Scientist: The target is a bacterial plasmid stabilization system protein: MYQVIVLPKALKDLSNLDKSIAKRVTDKLMWLSDKIETINPLALKSNLSGFYKLKIGGYRALYDIDHIKKIIYVHKIGHRKEIYKY

The starting binder is a nanobody, numbered sequentially along its chain: EVQLAESGGGLVEPGGSLRLSCAASGRFPGLLWMGWGRQAPGKQRELVATISLSGDTEYVDSVKGRFTISRDNAKNTVYLQMNSLKPEDTAVYYCNADYLSGKLLLLESWGQGTQVTVSS

Co-folded model of the target and the binder:
């Protein structure tokens, strides 16, 4: 089971969501922490910037992984239409 | 997991002011929302003001323009400045927080309350 660290920007993103959507996001992050080792590592692909995307309905969480420390870092959470704007 | 401690309640005349404070303690990765509820005698508790981690505020209509919520994220403290107090504001005021636990649970906590009494 990997530890999930919600970084400061992602914490603020989470606080800006409707509470019901925030709960769906945190539930899906818990699912990810539990399943990351059982998901085939070759099926987990980074985008071109080295991040992965977690789908939560119309929302996305951008994360990366430290496989040595077994930590998932959540960098950004937002609607799919907005999350790719750098 | 989160403990909330209110202070600043008291007795005040109509038209007066009070400032409530609430400090959060405990182990948590983040306090996403903080706020204030109140419960008048014989009534259900109502949430009167909230503030997000980003500083976005919401108020119920009955206190809008008279109450101001603010937070100090470095101190994990929320404040309620209560101006132009009316007898109908008499209630026990409770601090409220929605926080993310270390187990990624989104949890709610309430303080034990502080009495605000507005009377001549």
């Amino acid at each position: 089971m990997y530890q999930v660290i919600v970084l400061p920007k992602a914490l603020k993103d989470l606080s800006n969501l409707d509470k019901s959507i925030a709960k769906r996001v945190t539930d899906k992050l818990m699912w990810l922490s539990d399943k990351i080792e059982t998901i085939n590592p070759l099926a987990l692909k980074s985008n071109l910037s080295g991040f992965y995307k977690l789908k939560i309905g119309g929302y996305r969480a951008l994360y990366d992984i430290d496989h040595i420390k077994k930590i998932i870092y959540v960098h950004k959470i937002g609607h799919r239409k907005e999350i790719y704007k750098y | 997991e989160v403990q909330l401690a209110e202070s600043g309640g008291g007795l005040v005349e109509p038209g007066g002011s009070l400032r409530l404070s609430c400090a959060a303690s405990g182990r948590f990765p983040g306090l996403l929302w903080m706020g204030w509820g109140r419960q008048a005698p014989g009534k259900q508790r109502e949430l009167v003001a909230t503030i997000s981690l980003s500083g976005d505020t919401e108020y119920v209509d009955s206190v809008k323009g008279r109450f101001t919520i603010s937070r100090d994220n470095a101190k994990n403290t929320v404040y309620l400045q209560m101006n132009s107090l009316k007898p109908e504001d008499t209630a026990v005021y409770y601090c409220n927080a929605d926080y993310l636990s270390g187990k990624l649970l989104l949890l709610e906590s309430w303080g034990q309350g502080t009495q605000v009494t507005v009377s001549s």

Colleague: All structures and outcomes here are computed predictions, plausible but unconfirmed by measurement.

Scientist: What does Leu53Trp do in the binder's CDR2?

Colleague: It ranks lower than the starting design, which remains the parent, the design each step builds on. Leu53 rests against the target's Leu11 and Lys12, on a helix. With tryptophan, the model cannot place the binder reliably, so there are no new contacts to read. The large ring may fit that surface poorly.

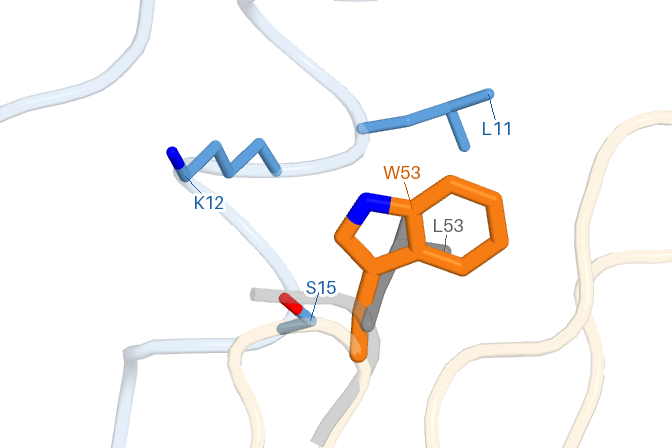
Leu53Trp near target Leu11, Lys12 and Ser15, with the old side chain gray, the new one orange and target residues blue. Dashes in these pictures mark polar contacts in a single prediction; the text counts only contacts that most of the models share.

Scientist: What about Leu100Gly, in CDR3?

Colleague: That scores far below the parent. Leu100 makes nonpolar contact with the target's Val6 and Thr26, spanning a strand and a helix. The glycine variant has no dependable docking. Removing the side chain probably empties that space and may also loosen the loop.

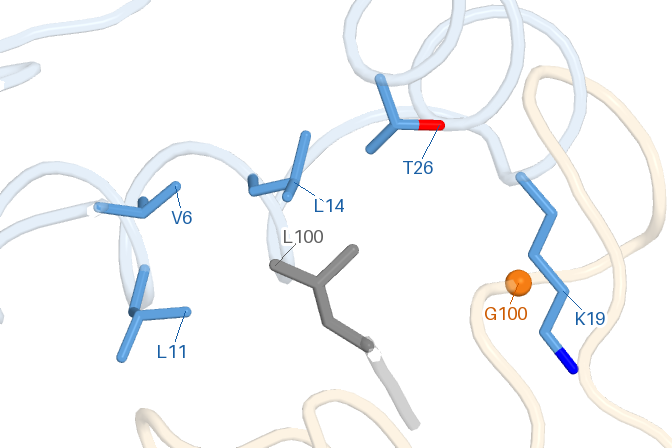
Leu100Gly laid onto the parent's pose, with target Val6, Leu11, Leu14, Lys19 and Thr26.

Scientist: How does Ser54Glu fare in CDR2?

Colleague: It underperforms in silico. Ser54 hydrogen-bonds to the target's Asn16, while the glutamate variant's placement is uncertain. A short, neutral side chain may suit that partner better than a long, charged one that is costly to strip of water.

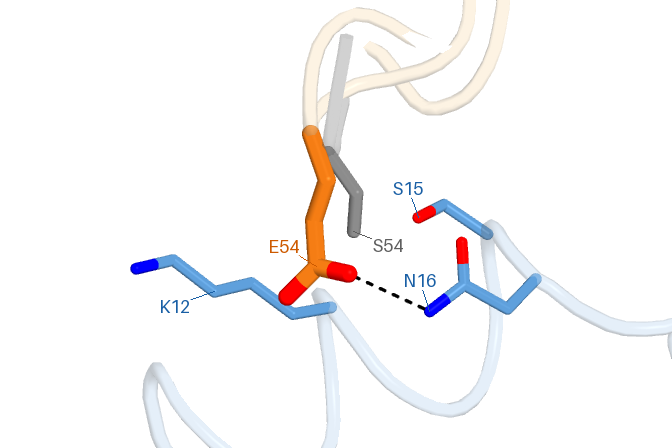
Ser54Glu with target Lys12, Ser15 and Asn16.

Scientist: And Asp98Lys, in CDR3?

Colleague: It is predicted to be strongly deleterious. Asp98 forms a salt bridge with the target's Lys19. No trustworthy complex emerges with lysine, but the likely cause is charge: an attractive pair gives way to neighboring positive groups that repel.

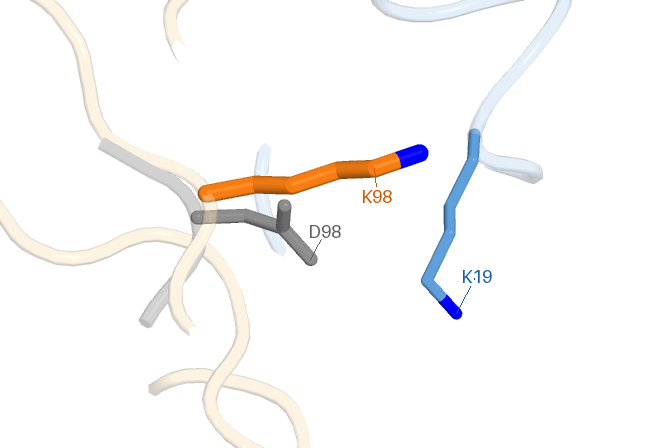
Asp98Lys with target Lys19.

Scientist: What happens with Leu53Arg and Ser54Gln together in CDR2?

Colleague: The pair ranks far lower than the parent. The original residues meet the target's Leu11, Lys12 and Asn16, and the variant's contacts are unresolved. Arginine could bring positive charge close to Lys12, and glutamine may be too long for serine's hydrogen bond, but this step cannot separate their effects.

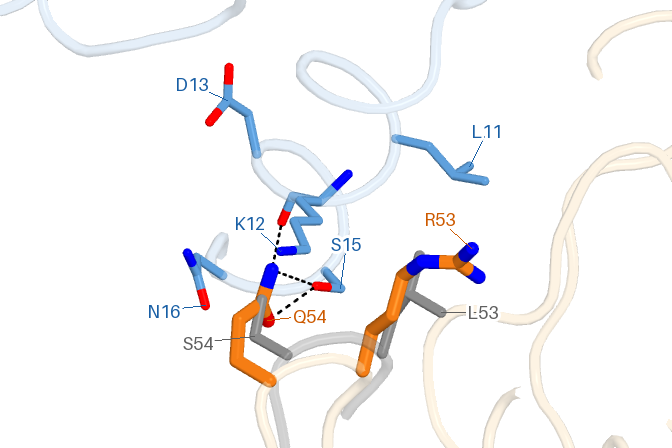
Leu53Arg and Ser54Gln with target Leu11, Lys12, Asp13, Ser15 and Asn16.

Scientist: What does Pro29Ser do in CDR1?

Colleague: It scores far above the parent and is carried forward. Proline and serine both only graze the target's Leu11, so direct contact does not explain it. The new contacts are in CDR2, where the binder's Ser52 now lies against target Ser15 and its Ser54 hydrogen-bonds to that same residue. Releasing proline's backbone constraint may let the neighboring loops settle better onto the helix.

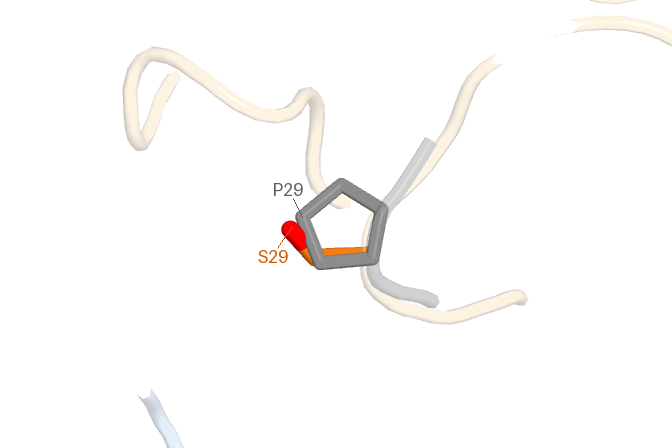
Pro29Ser, with no target residue close enough to be drawn.

Scientist: How about Trp33Thr, also in CDR1?

Colleague: By the model, it is much less likely to bind than the new parent. Trp33 hydrogen-bonds to the backbone of target Ser15 and lies across Ser15 and Lys19. With threonine, the binder finds no convincing position. Such a small side chain probably cannot cover that surface or reach that backbone.

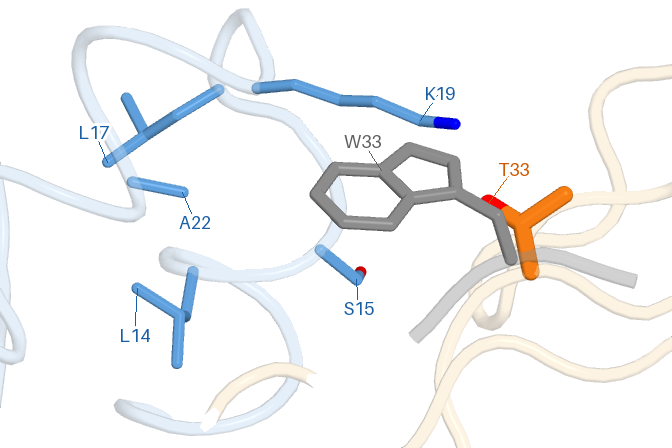
Trp33Thr with target Leu14, Ser15, Leu17, Lys19 and Ala22.

Scientist: What comes of Leu53Ile in CDR2?

Colleague: It ranks lower. Leucine touches both Leu11 and Lys12 of the target, whereas isoleucine keeps only Lys12. The binder also loses Ser52's contact with target Ser15, Ser54's hydrogen bond to Asn16 and Leu106's contact with Ala22. These isomers are the same size, so shape seems to matter: branching next to the backbone may shift how the loop sits.

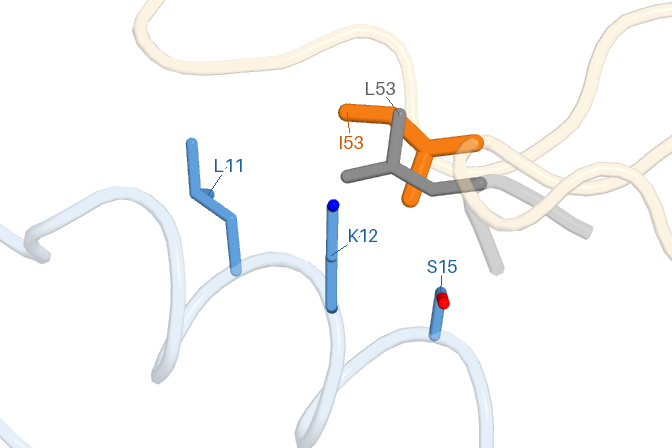
Leu53Ile with target Leu11, Lys12 and Ser15.

Scientist: And Trp33Ser in CDR1, combined with Leu104Tyr in CDR3?

Colleague: Together they underperform by a wide margin in silico. In the parent, Trp33 engages target Ser15 and Lys19, and Leu104 nestles among the target's hydrophobic Val4, Leu29 and Met30. The variant has no reliable arrangement. Serine gives up the broad ring and tyrosine brings bulk and a hydroxyl to a greasy patch, so either or both could be responsible.

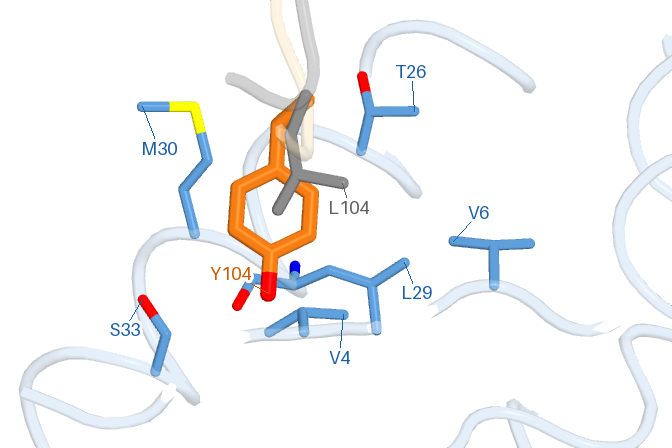
Leu104Tyr laid onto the parent's pose, with target Val4, Val6, Thr26, Leu29, Met30 and Ser33.

Scientist: What about Trp33Phe on its own?

Colleague: That scores far below the parent, and its docking is uncertain. Phenylalanine is aromatic but smaller, and it lacks the ring NH that lets tryptophan donate a hydrogen bond to the backbone of target Ser15. Alongside the threonine and serine variants, this suggests the position needs both a broad surface and a well-placed donor.

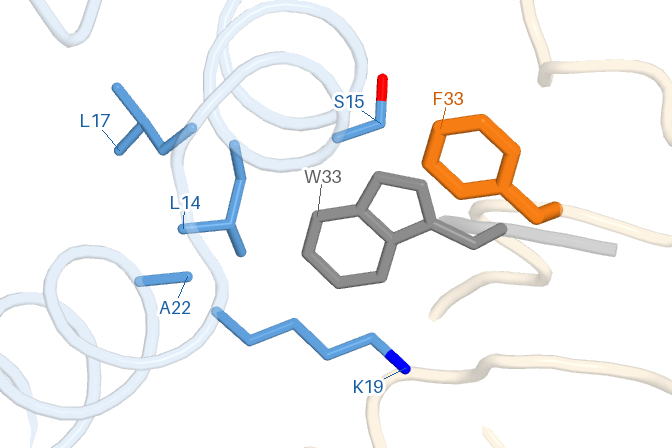
Trp33Phe with target Leu14, Ser15, Leu17, Lys19 and Ala22.

Scientist: How do Gly55Leu and Thr57Ala fare together in CDR2?

Colleague: They are predicted to be beneficial, and both join Pro29Ser in the parent. Neither position keeps consistent contact with the target before or after, so the contacts do not explain the gain. An effect on loop shape is possible, and neither mutation can be credited alone.

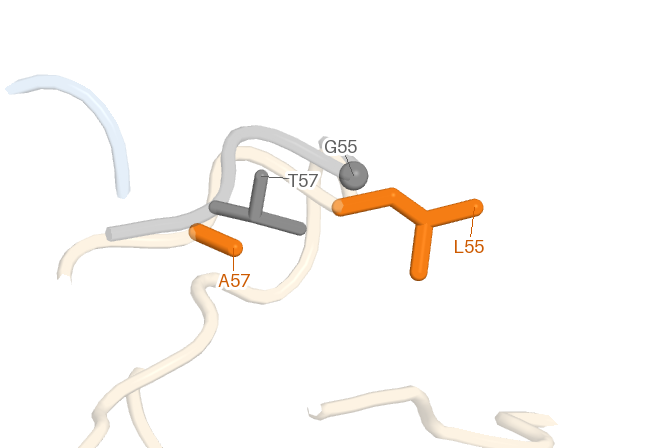
Gly55Leu and Thr57Ala, with no target residue near enough to be drawn.

Scientist: What do Leu104Phe and Leu105Arg do in CDR3?

Colleague: The combination ranks lower and is dropped. Phe104 keeps leucine's contacts with target Val4, Leu29 and Met30 and adds Val6 and Thr26. Leu105 sits against target Met30, but Arg105 only brushes it and Asp27. Elsewhere, the binder's Trp33 gains target Ala22, while its Leu100 loses Val6. The ring may crowd Leu100, or arginine may cover Met30 poorly. A wider reach at one position does not guarantee a better design.

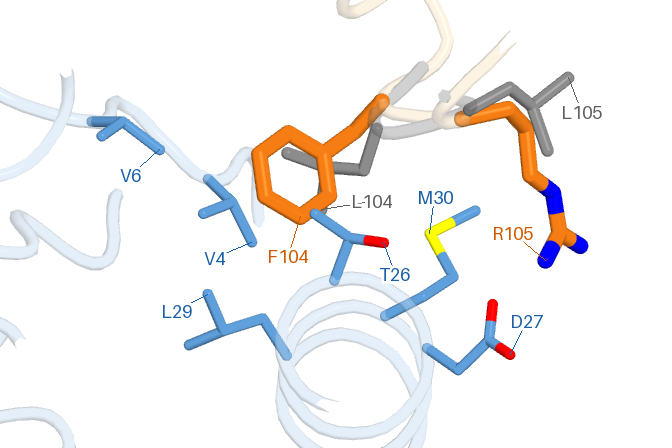
Leu104Phe and Leu105Arg with target Val4, Val6, Thr26, Asp27, Leu29 and Met30.

Scientist: And Leu53Phe, in CDR2?

Colleague: It underperforms the parent in silico. Like leucine, phenylalanine meets target Leu11 and Lys12, and the binder's Ser54 gains hydrogen bonds to Ser15 and the backbone of Lys12. However, Leu106 in CDR3 loses the target's Ala22 and Lys23. The bulkier ring may tilt the binder, trading distant packing for local bonds.

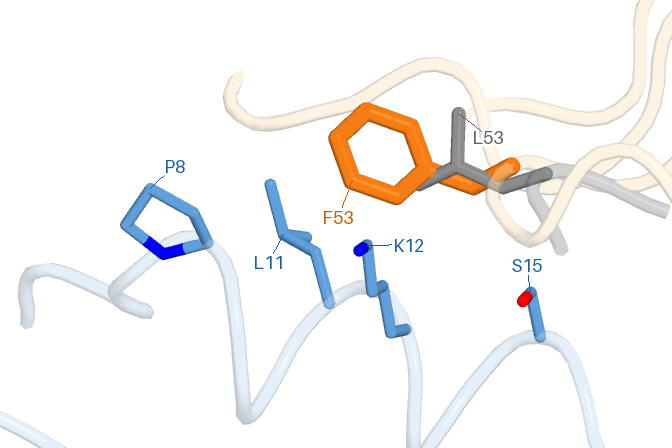
Leu53Phe with target Pro8, Leu11, Lys12 and Ser15.

Scientist: What is the effect of Gly30His in CDR1?

Colleague: The model makes it much less likely to bind. Glycine hardly reaches target Leu11, while histidine presses against it. The binder's Trp33 also picks up target Ala22, but its Leu53 loses Lys12 and its Leu100 loses Val6. The added side chain may displace established contacts, or the loop may need a backbone shape that glycine adopts more easily.

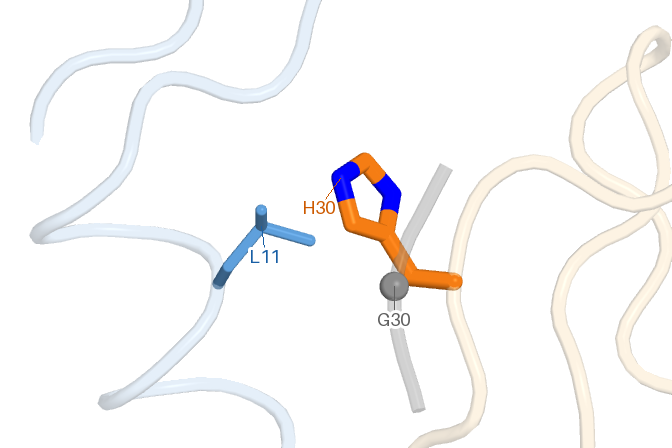
Gly30His with target Leu11.

Scientist: How does Ser52Asn do in CDR2?

Colleague: It ranks higher and becomes part of the parent. Serine simply rests against target Ser15. Asparagine keeps that contact and adds hydrogen bonds to Asn16 and the backbone of Ser15. The binder's Leu53 now also touches Ser15 and hydrogen-bonds to it through its own backbone. The longer amide, which can both donate and accept, seems to reach polar groups that serine cannot.

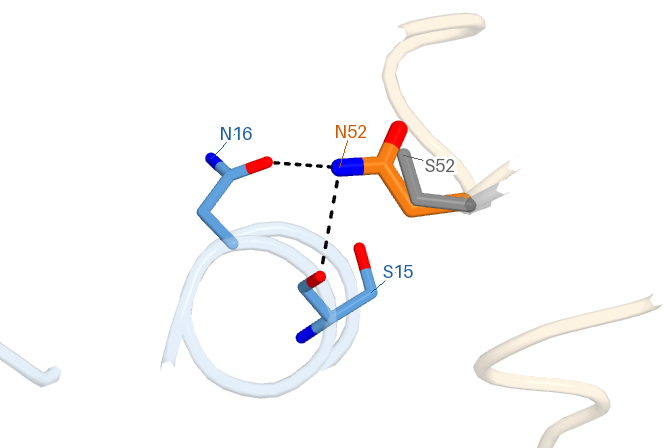
Ser52Asn with target Ser15 and Asn16.

Scientist: What about Leu32Glu in CDR1?

Colleague: It is predicted to be deleterious, so leucine stays. Glutamate retains leucine's contacts with target Leu11, Leu14 and Ser15 and adds a modelled hydrogen bond to the backbone of Ser15. The cost of burying a carboxylate beside those leucines probably outweighs that bond.

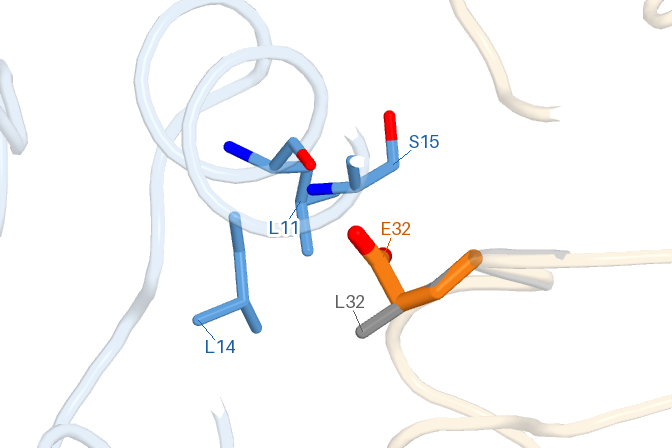
Leu32Glu with target Leu11, Leu14 and Ser15.

Scientist: Which design is best overall?

Colleague: The one carrying Pro29Ser, Ser52Asn, Gly55Leu and Thr57Ala. It ranks far higher than the start, and the model is confident in its interface. Its sequence is: EVQLAESGGGLVEPGGSLRLSCAASGRFSGLLWMGWGRQAPGKQRELVATINLSLDAEYVDSVKGRFTISRDNAKNTVYLQMNSLKPEDTAVYYCNADYLSGKLLLLESWGQGTQVTVSS

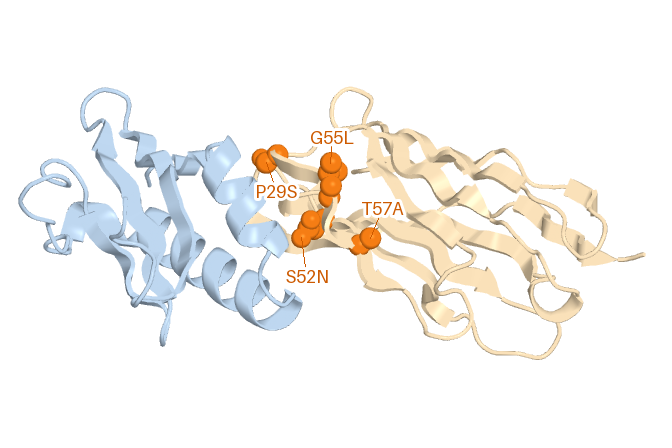
The final complex, with the target pale blue, the binder pale orange and the side chains from Pro29Ser, Ser52Asn, Gly55Leu and Thr57Ala as orange spheres.

Scientist: So what does this target want from a binder?

Colleague: The predictions favor leucines over its nonpolar surfaces. The binder's Leu32 and Leu53 cover the helix around target Leu11. In CDR3, Leu100 meets target Val6 and Thr26, Leu104 and Leu105 cover the patch around Met30, and Leu106 lies against Ala22 and Lys23.

For the target's polar Ser15, Asn16 and Lys19, they favor tryptophan at binder position 33, short neutral hydrogen-bonding side chains in Asn52 and Ser54, and a negative charge at 98. Away from close contact, they prefer serine to proline at 29, and Leu55 with Ala57 as a pair.

They argue against shrinking Trp33 or Leu100, reversing the charge at 98, placing glutamate at 32 or 54, putting histidine at 30, or changing leucine's shape at 53. Aromatics at 104 and arginine at 105 are doubtful, though they appear only in paired mutations. Above all, the predictions favor new contacts that leave the existing packing intact and bury no unpaired charge.